# Designing a minibinder for ribonuclease VapC

How do you grip a surface that is both oily and charged? This site on ribonuclease VapC, from Hyphomicrobiales, mixes aromatic rings with acidic and basic side chains, mostly on helices. A binder has to cover the rings without stranding the charges.

The target sequence: MLLETTIISKFSPDKNEKPSDAVKAWFHEQGEADALYLSAITIAEVEKGMRSLHRRGVIERAKRLNAWLDFILESFGDRILNVDPIVARIAGAMEDMATAKGRHPRLGDVIIAATAKGYGLTVITENLKDFVPLGVAVDLPAVFKP

The starting binder, 75 residues long: MHIPDPDMTPEEQAKYYLEKGRAAFESGEKTPANLRSIRYLRDRVRVIKRYYPEELADLIKEAEELLAKIEKANQ

The two are predicted to dock like this:
Amino acid sequence: MLLETTIISKFSPDKNEKPSDAVKAWFHEQGEADALYLSAITIAEVEKGMRSLHRRGVIERAKRLNAWLDFILESFGDRILNVDPIVARIAGAMEDMATAKGRHPRLGDVIIAATAKGYGLTVITENLKDFVPLGVAVDLPAVFKP
Amino acid sequence: MHIPDPDMTPEEQAKYYLEKGRAAFESGEKTPANLRSIRYLRDRVRVIKRYYPEELADLIKEAEELLAKIEKANQ
Repeated sequence: MLLETTIISKFSPDKNEKPSDAVKAWFHEQGEADALYLSAITIAEVEKGMRSLHRRGVIERAKRLNAWLDFILESFGDRILNVDPIVARIAGAMEDMATAKGRHPRLGDVIIAATAKGYGLTVITENLKDFVPLGVAVDLPAVFKP
Repeated sequence: MHIPDPDMTPEEQAKYYLEKGRAAFESGEKTPANLRSIRYLRDRVRVIKRYYPEELADLIKEAEELLAKIEKANQ
């Protein structure tokens, strides 16, 4: 399963809303099974957020977020998936298809979807409407639903 | 792999990983779960040394002493 950025960010120290015990248990179970993957683009998105906090003077939050990101890098290791030429070609095709339908998906979402498709993974996201049209397998486990 | 509980402070997280790693070592059993607990402690110590070297100095020292014991026991 490939986690979309907002899903992993539920565990970020910068979020006001904390994950439920059920969500925490789900992550623990899937993480013990080595079933969880990230896109390299998620790393870029979190890094951008951390640097924005620092530039705006929110230094202690930026430090905590940076430490958290560093731990995520150590913990996921090879399960942080690169944007290689195969994934890049899939992303180009997805973006062209979306443009032909009059849509303007975020480049980050296109790359996450293309990474999942290239590796035969399902995207886990709360933003189903942003990912379903890209032609990738998408799901939201029941533990994330109110 | 383990994701830190966001309800915990950095100090509470460090204590959690230290306690789990110590229990895993003291059990004397090299189960996959115990080996993971020791790995998580090692990873957490590396991060807290980088970001909280002064704030968590006592916990870092305690964790490094435990990890040194574990390495000696594996020789």

Every structure and binding verdict here comes from computation, with nothing measured. The starting binder has no reliably predicted position on the target. Each variant mutates the best binder so far, the incumbent, and is compared with it.

## The second helix and the N-terminal loop

Q: Does R to M at position 44 gain or lose affinity?

A: It gains a great deal of predicted affinity and becomes the incumbent. The binder now docks, with M44 on its second helix grazing target F71. A flexible, nonpolar side chain probably suits that ring's surroundings better than a charged one, though so light a contact hardly explains the whole gain.

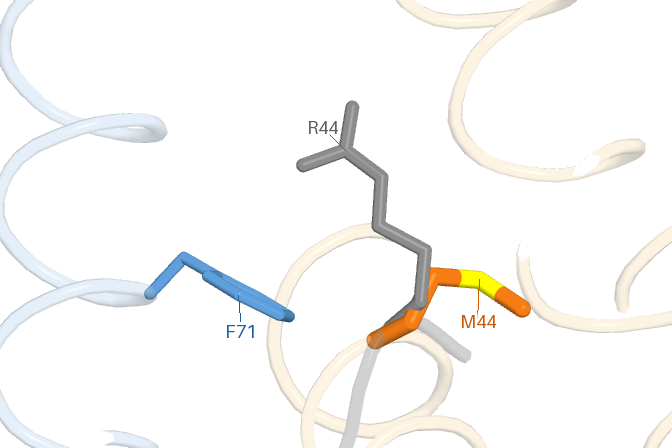
R to M at position 44 beside target F71, with the old side chain gray, the new one orange and the target blue. Throughout, dashed lines are the polar contacts of just the one model drawn; the text goes by what most predictions agree on, which may be fewer bonds.

Q: Do A to V at position 33 and R to E at position 50 give the target a stronger partner?

A: No, a far weaker one is predicted, with no dependable pose. In the incumbent's second helix, A33 brushes target E32 and R50 forms a salt bridge with target D70. Putting an acid opposite D70 is a plausible culprit, but the valine could contribute.

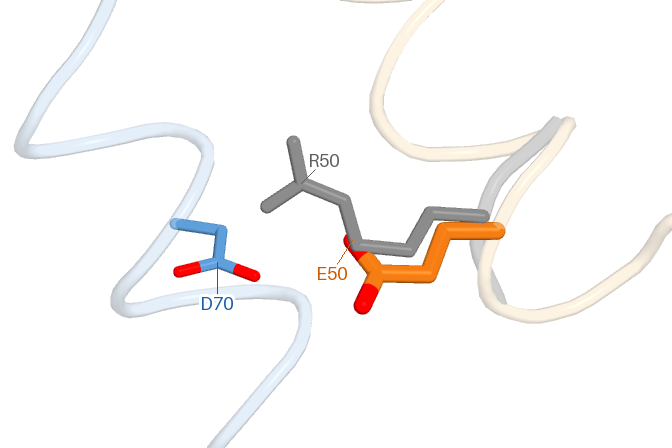
R to E at position 50, with target D70.

Q: Is P to L at position 4 better, worse or a tie?

A: Far worse, by prediction. P4, in the binder's N-terminal loop, rests against target W68 and F71, and with leucine the docking becomes uncertain. Both residues are nonpolar, so proline's compact shape or rigid backbone probably matters.

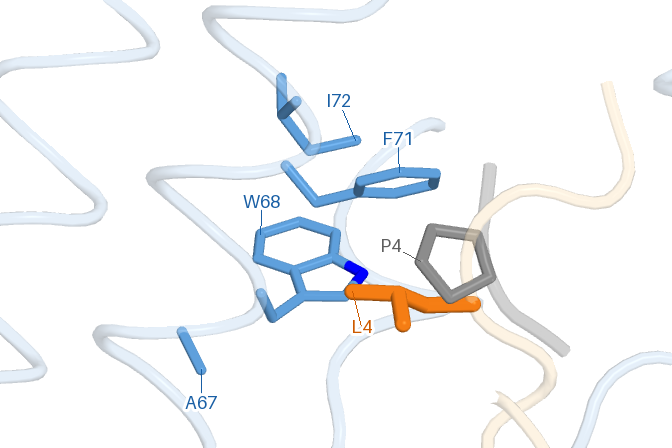
P to L at position 4, with target A67, W68, F71 and I72.

Q: In which direction do H to V at position 2 and Y to T at position 51 push binding?

A: Downward, in the model. V2 keeps histidine's backbone hydrogen bond to target S75 and its contact with target F76. On the second helix, T51 still reaches target K63 and A67 but gives up tyrosine's contacts with N66 and D70, including a hydrogen bond to D70. That shorter reach may outweigh a new salt bridge from binder R36 to target D34, though neither mutation is tested alone.

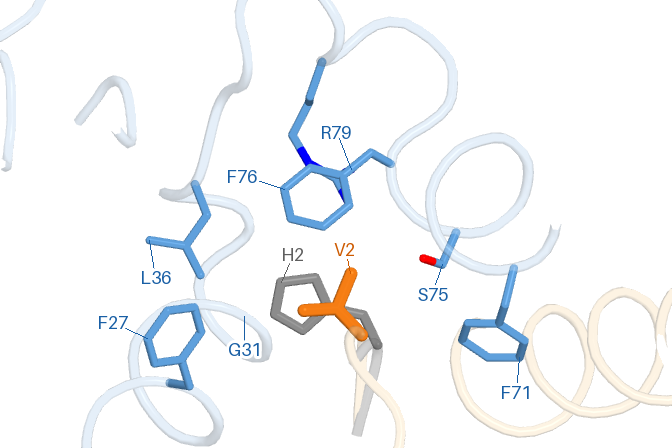
H to V at position 2, with target residues including S75 and F76.

## Around target D70 and S75

Q: Is R to K at position 50 likely to strengthen binding?

A: Yes, the prediction improves, and this variant becomes the incumbent. Lysine preserves the salt bridge to target D70, while binder M44 settles more fully against target F71. The different side chain may let the helix seat better.

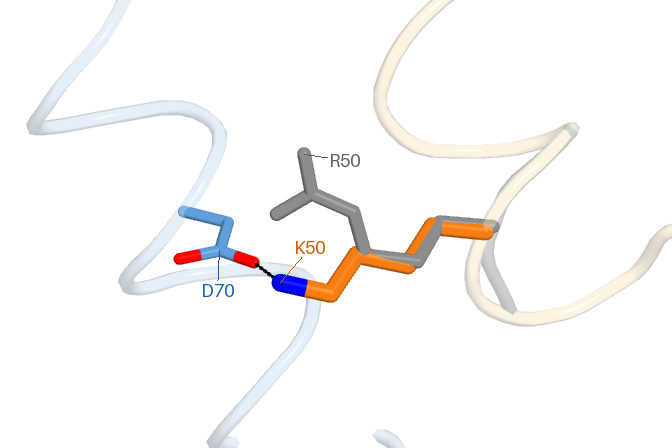
R to K at position 50, with target D70.

Q: Do M to Q at position 44 and Y to I at position 51 gain or lose affinity?

A: Predicted affinity falls sharply, and no reliable pose remains. Glutamine puts a polar amide where M44 meets target F71. Isoleucine lacks the ring and hydroxyl with which Y51 covers target K63, N66, A67 and D70 and hydrogen-bonds to N66 and D70. Either change could be responsible.

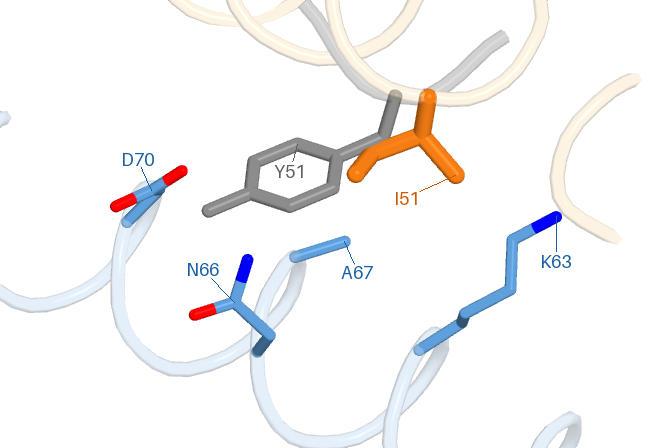
Y to I at position 51, with target K63, N66, A67 and D70.

Q: Does H to L at position 2 give the target a stronger partner?

A: Yes, a stronger one is predicted, and it takes over as incumbent. Leucine retains the backbone hydrogen bond to target S75 and nestles against target L36, S75 and F76. It seems to fit this pocket better than histidine's ring.

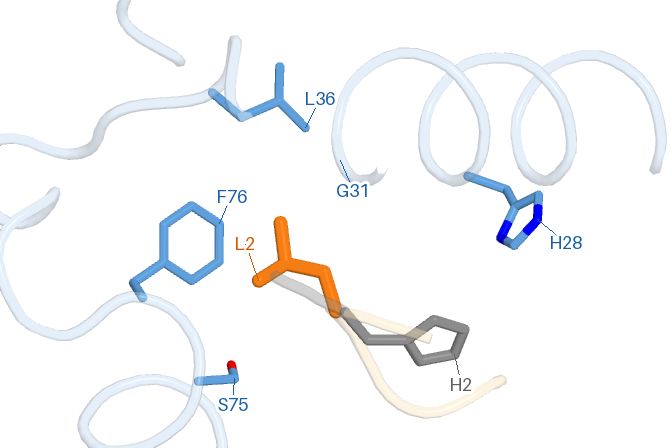
H to L at position 2, with target H28, G31, L36, S75 and F76.

Q: Better, worse or a tie: D to N at position 43 with Y to K at position 51?

A: The computed verdict is far worse. On the second helix, N43 removes a negative charge near target E74 and hydrogen-bonds to its backbone, but loses contact with target F71. K51 trades tyrosine's hydrogen bonds to target N66 and D70 for a salt bridge to D70. Binder L2 also loses its bond to target S75. The new polar contacts apparently cannot cover these losses.

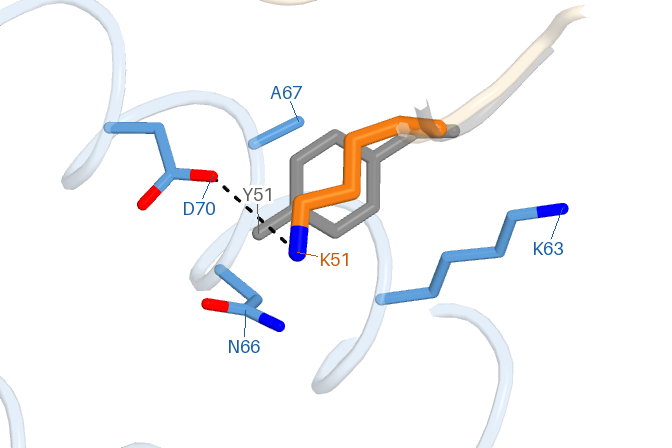
Y to K at position 51, with target K63, N66, A67 and D70.

## The N-terminal loop and the patch near target K63

Q: In which direction does P to V at position 6 push binding?

A: Steeply downward, the model says, leaving no settled pose. P6 lies against target F11, K18 and P19. Valine is similar in size, so the loop may depend on proline's ring to hold its shape.

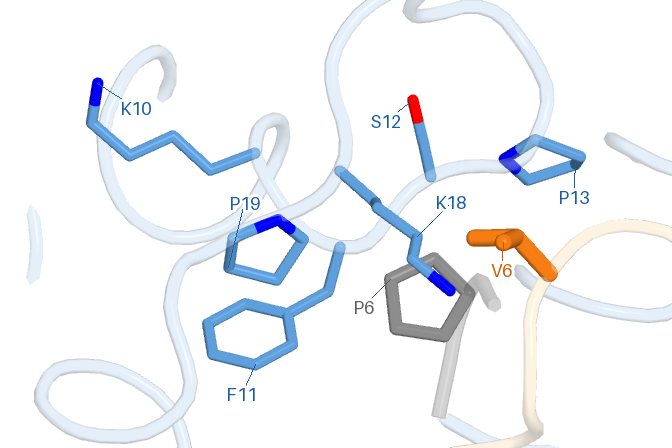
P to V at position 6, with target residues including F11, K18 and P19.

Q: Are K to E at position 50 and Y to K at position 52 likely to strengthen binding?

A: No, they are predicted to weaken it greatly, and the docking becomes unreliable. K50 pairs with target D70, and Y52, just past the second helix, leans on target K63. Each mutation would bring like charges together, so either could cause repulsion.

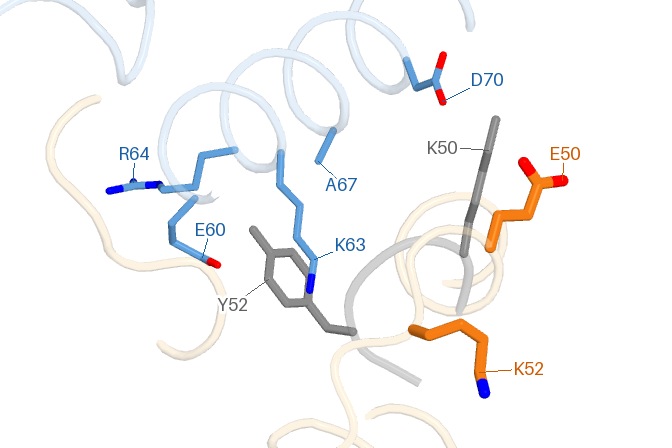
K to E at position 50 and Y to K at position 52, laid onto the earlier pose, with target residues including K63 and D70.

Q: Does M to P at position 1 gain or lose affinity?

A: Neither; predicted affinity is about the same, and the incumbent stays. M1 only skims target F11, K24, H28 and F71, and proline still skims H28 and F71. This terminal side chain probably contributes little.

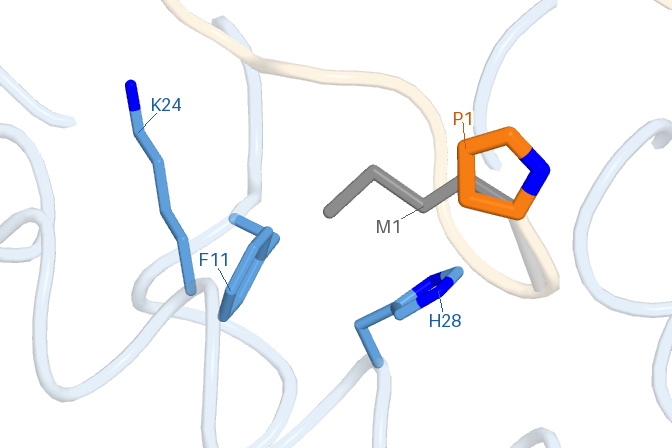
M to P at position 1, with target F11, K24 and H28.

Q: Does I to N at position 3 give the target a stronger partner?

A: No, the model gives a much weaker one that it cannot place reliably. I3 reaches from the loop into a hydrophobic cluster of target I8, F11, F27, I72 and F76. An amide buried there would likely shed water without finding hydrogen-bond partners.

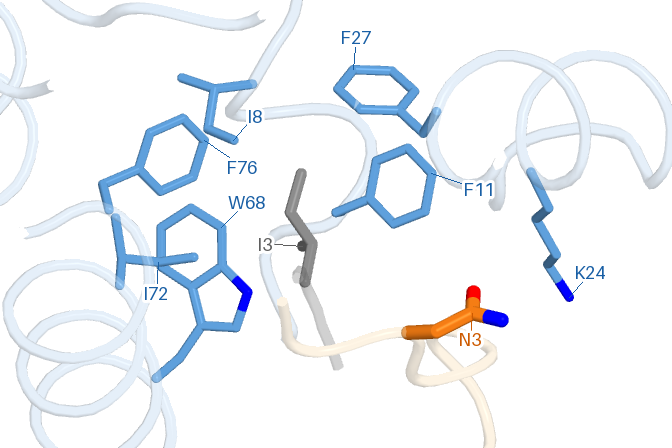
I to N at position 3, laid onto the earlier pose, with target residues including I8, F11, F27, I72 and F76.

Q: How do P to L at position 10 and Y to E at position 52 rate: better, worse or a tie?

A: Far worse, as computed. P10, in the binder's first helix, touches target R64, and Y52 touches target K63. Neither replacement keeps a lasting contact, even though glutamate could in principle pair with K63. The backbone hydrogen bond from binder M8 to R64 and the salt bridge from binder E55 to K63 also vanish, suggesting that this whole edge loosens.

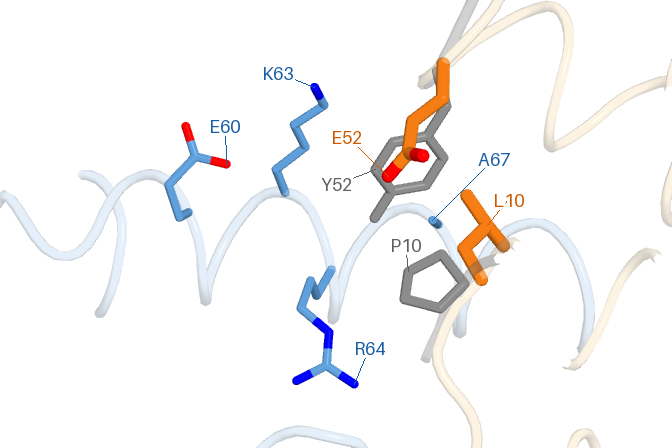
P to L at position 10 and Y to E at position 52, with target E60, K63, R64 and A67.

## The charged rim and its neighbors

Q: In which direction do R to Y at position 36 and V to N at position 47 push binding?

A: Far downward, by prediction. Both sit on the second helix. R36 forms salt bridges with target E32 and D34, whereas tyrosine manages only a hydrogen bond to D34. V47 fits against target A67, D70 and F71; asparagine keeps F71 and bonds to the A67 backbone. Lost charge pairing and poorer nonpolar packing may both count.

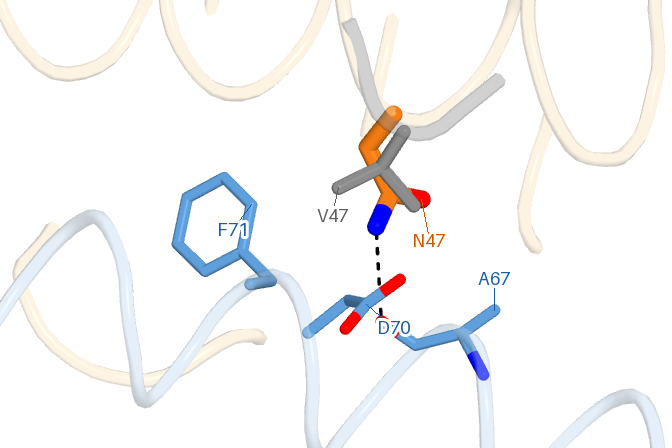
V to N at position 47, with target A67, D70 and F71.

Q: Is D to Y at position 5 likely to strengthen binding?

A: No, a large loss is predicted, with no trustworthy pose. D5 forms a salt bridge from the loop to target K24. Tyrosine removes the charge and adds bulk, either of which could dislodge the loop.

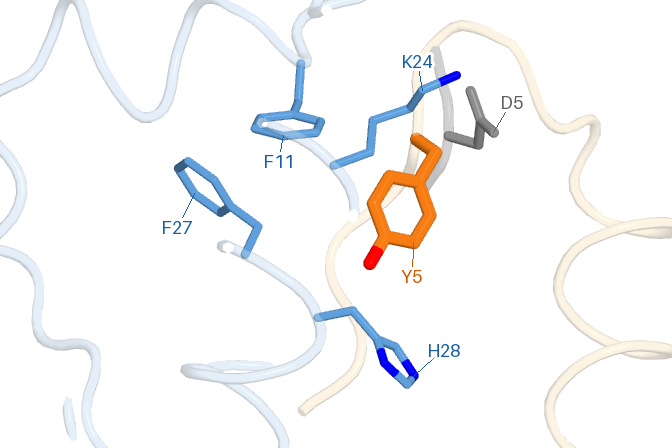
D to Y at position 5, with target F11, K24, F27 and H28.

Q: Do M to Q at position 8 and D to A at position 43 gain or lose affinity?

A: They gain predicted affinity, and both pass into the new incumbent. Q8 keeps the loop's backbone hydrogen bond to target R64. A43 still touches target F71 and E74 without setting an acid beside E74, and binder R39 gains a hydrogen bond to the E74 backbone. Relieving repulsion while keeping the packing is a reasonable explanation, but Q8 may share the credit.

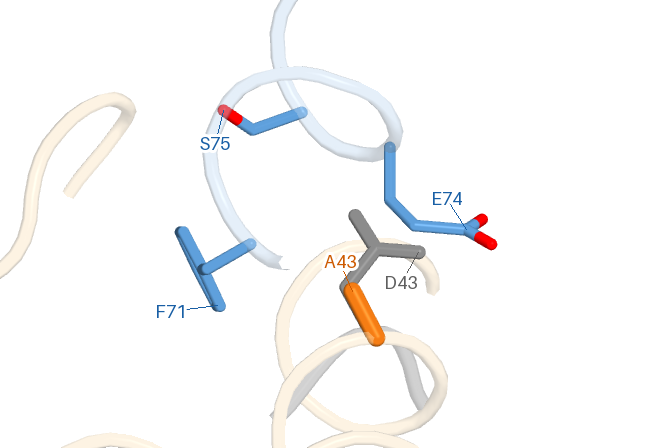
D to A at position 43, with target F71, E74 and S75.

Q: Do P to Y at position 6 and R to E at position 36 give the target a stronger partner?

A: No, a far weaker one is expected. Y6 shifts away from target F11 and P19 toward S12 and P13, and forms a backbone hydrogen bond with target R64. E36 gives up arginine's salt bridges and puts a negative charge near target D34. Binder D7 gains a salt bridge to target K18, but a rearranged loop and new repulsion probably cost more.

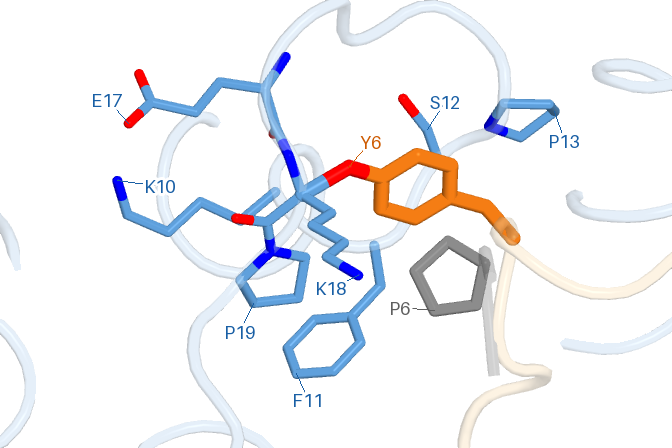
P to Y at position 6, with target residues including F11, S12, P13, K18 and P19.

Q: Is L to Q at position 2 better, worse or a tie?

A: A predicted tie, so leucine stays. Glutamine loses contact with target G31 and L36, but keeps S75 and F76 and adds a hydrogen bond to the S75 backbone. That bond may offset the lost packing, so this position need not be hydrophobic.

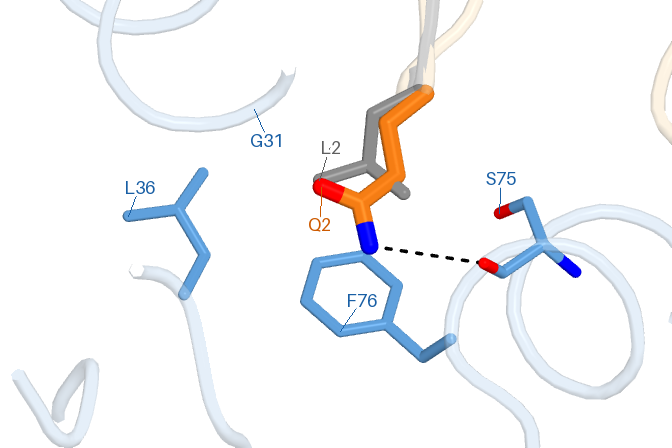
L to Q at position 2, with target G31, L36, S75 and F76.

## The whole interface

The best design overall carries H to L at position 2, M to Q at position 8, D to A at position 43, R to M at position 44 and R to K at position 50. It docks confidently and is predicted to bind far better than the starting binder.

Its sequence: MLIPDPDQTPEEQAKYYLEKGRAAFESGEKTPANLRSIRYLRAMVRVIKKYYPEELADLIKEAEELLAKIEKANQ

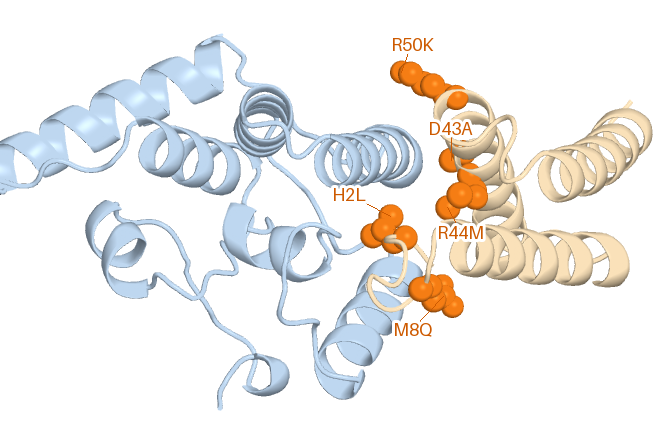
The final complex, with the target pale blue, the binder pale orange and side chains that differ from the start as orange spheres.

The predictions favor a loop and a helix sharing the target's aromatic patch. In the binder's loop, keep nonpolar I3 in the cluster around target F11, F27 and F76, prolines at positions 4 and 6, and acidic D5 facing target K24. Changing any of these alone costs the pose. Position 2 accepts leucine or glutamine, and position 1 tolerates proline.

On the binder's second helix, the predictions favor methionine over arginine at position 44, beside target F71, and lysine over arginine at position 50, facing target D70. Evidence from paired mutations, which is less certain, supports small, neutral A43, nonpolar V47, basic R36 near target E32 and D34, and tyrosines at positions 51 and 52 near target K63.

Avoid acids facing target D34, D70 or E74, a polar side chain in the hydrophobic cluster, and trading close packing for a salt bridge that only looks attractive on paper.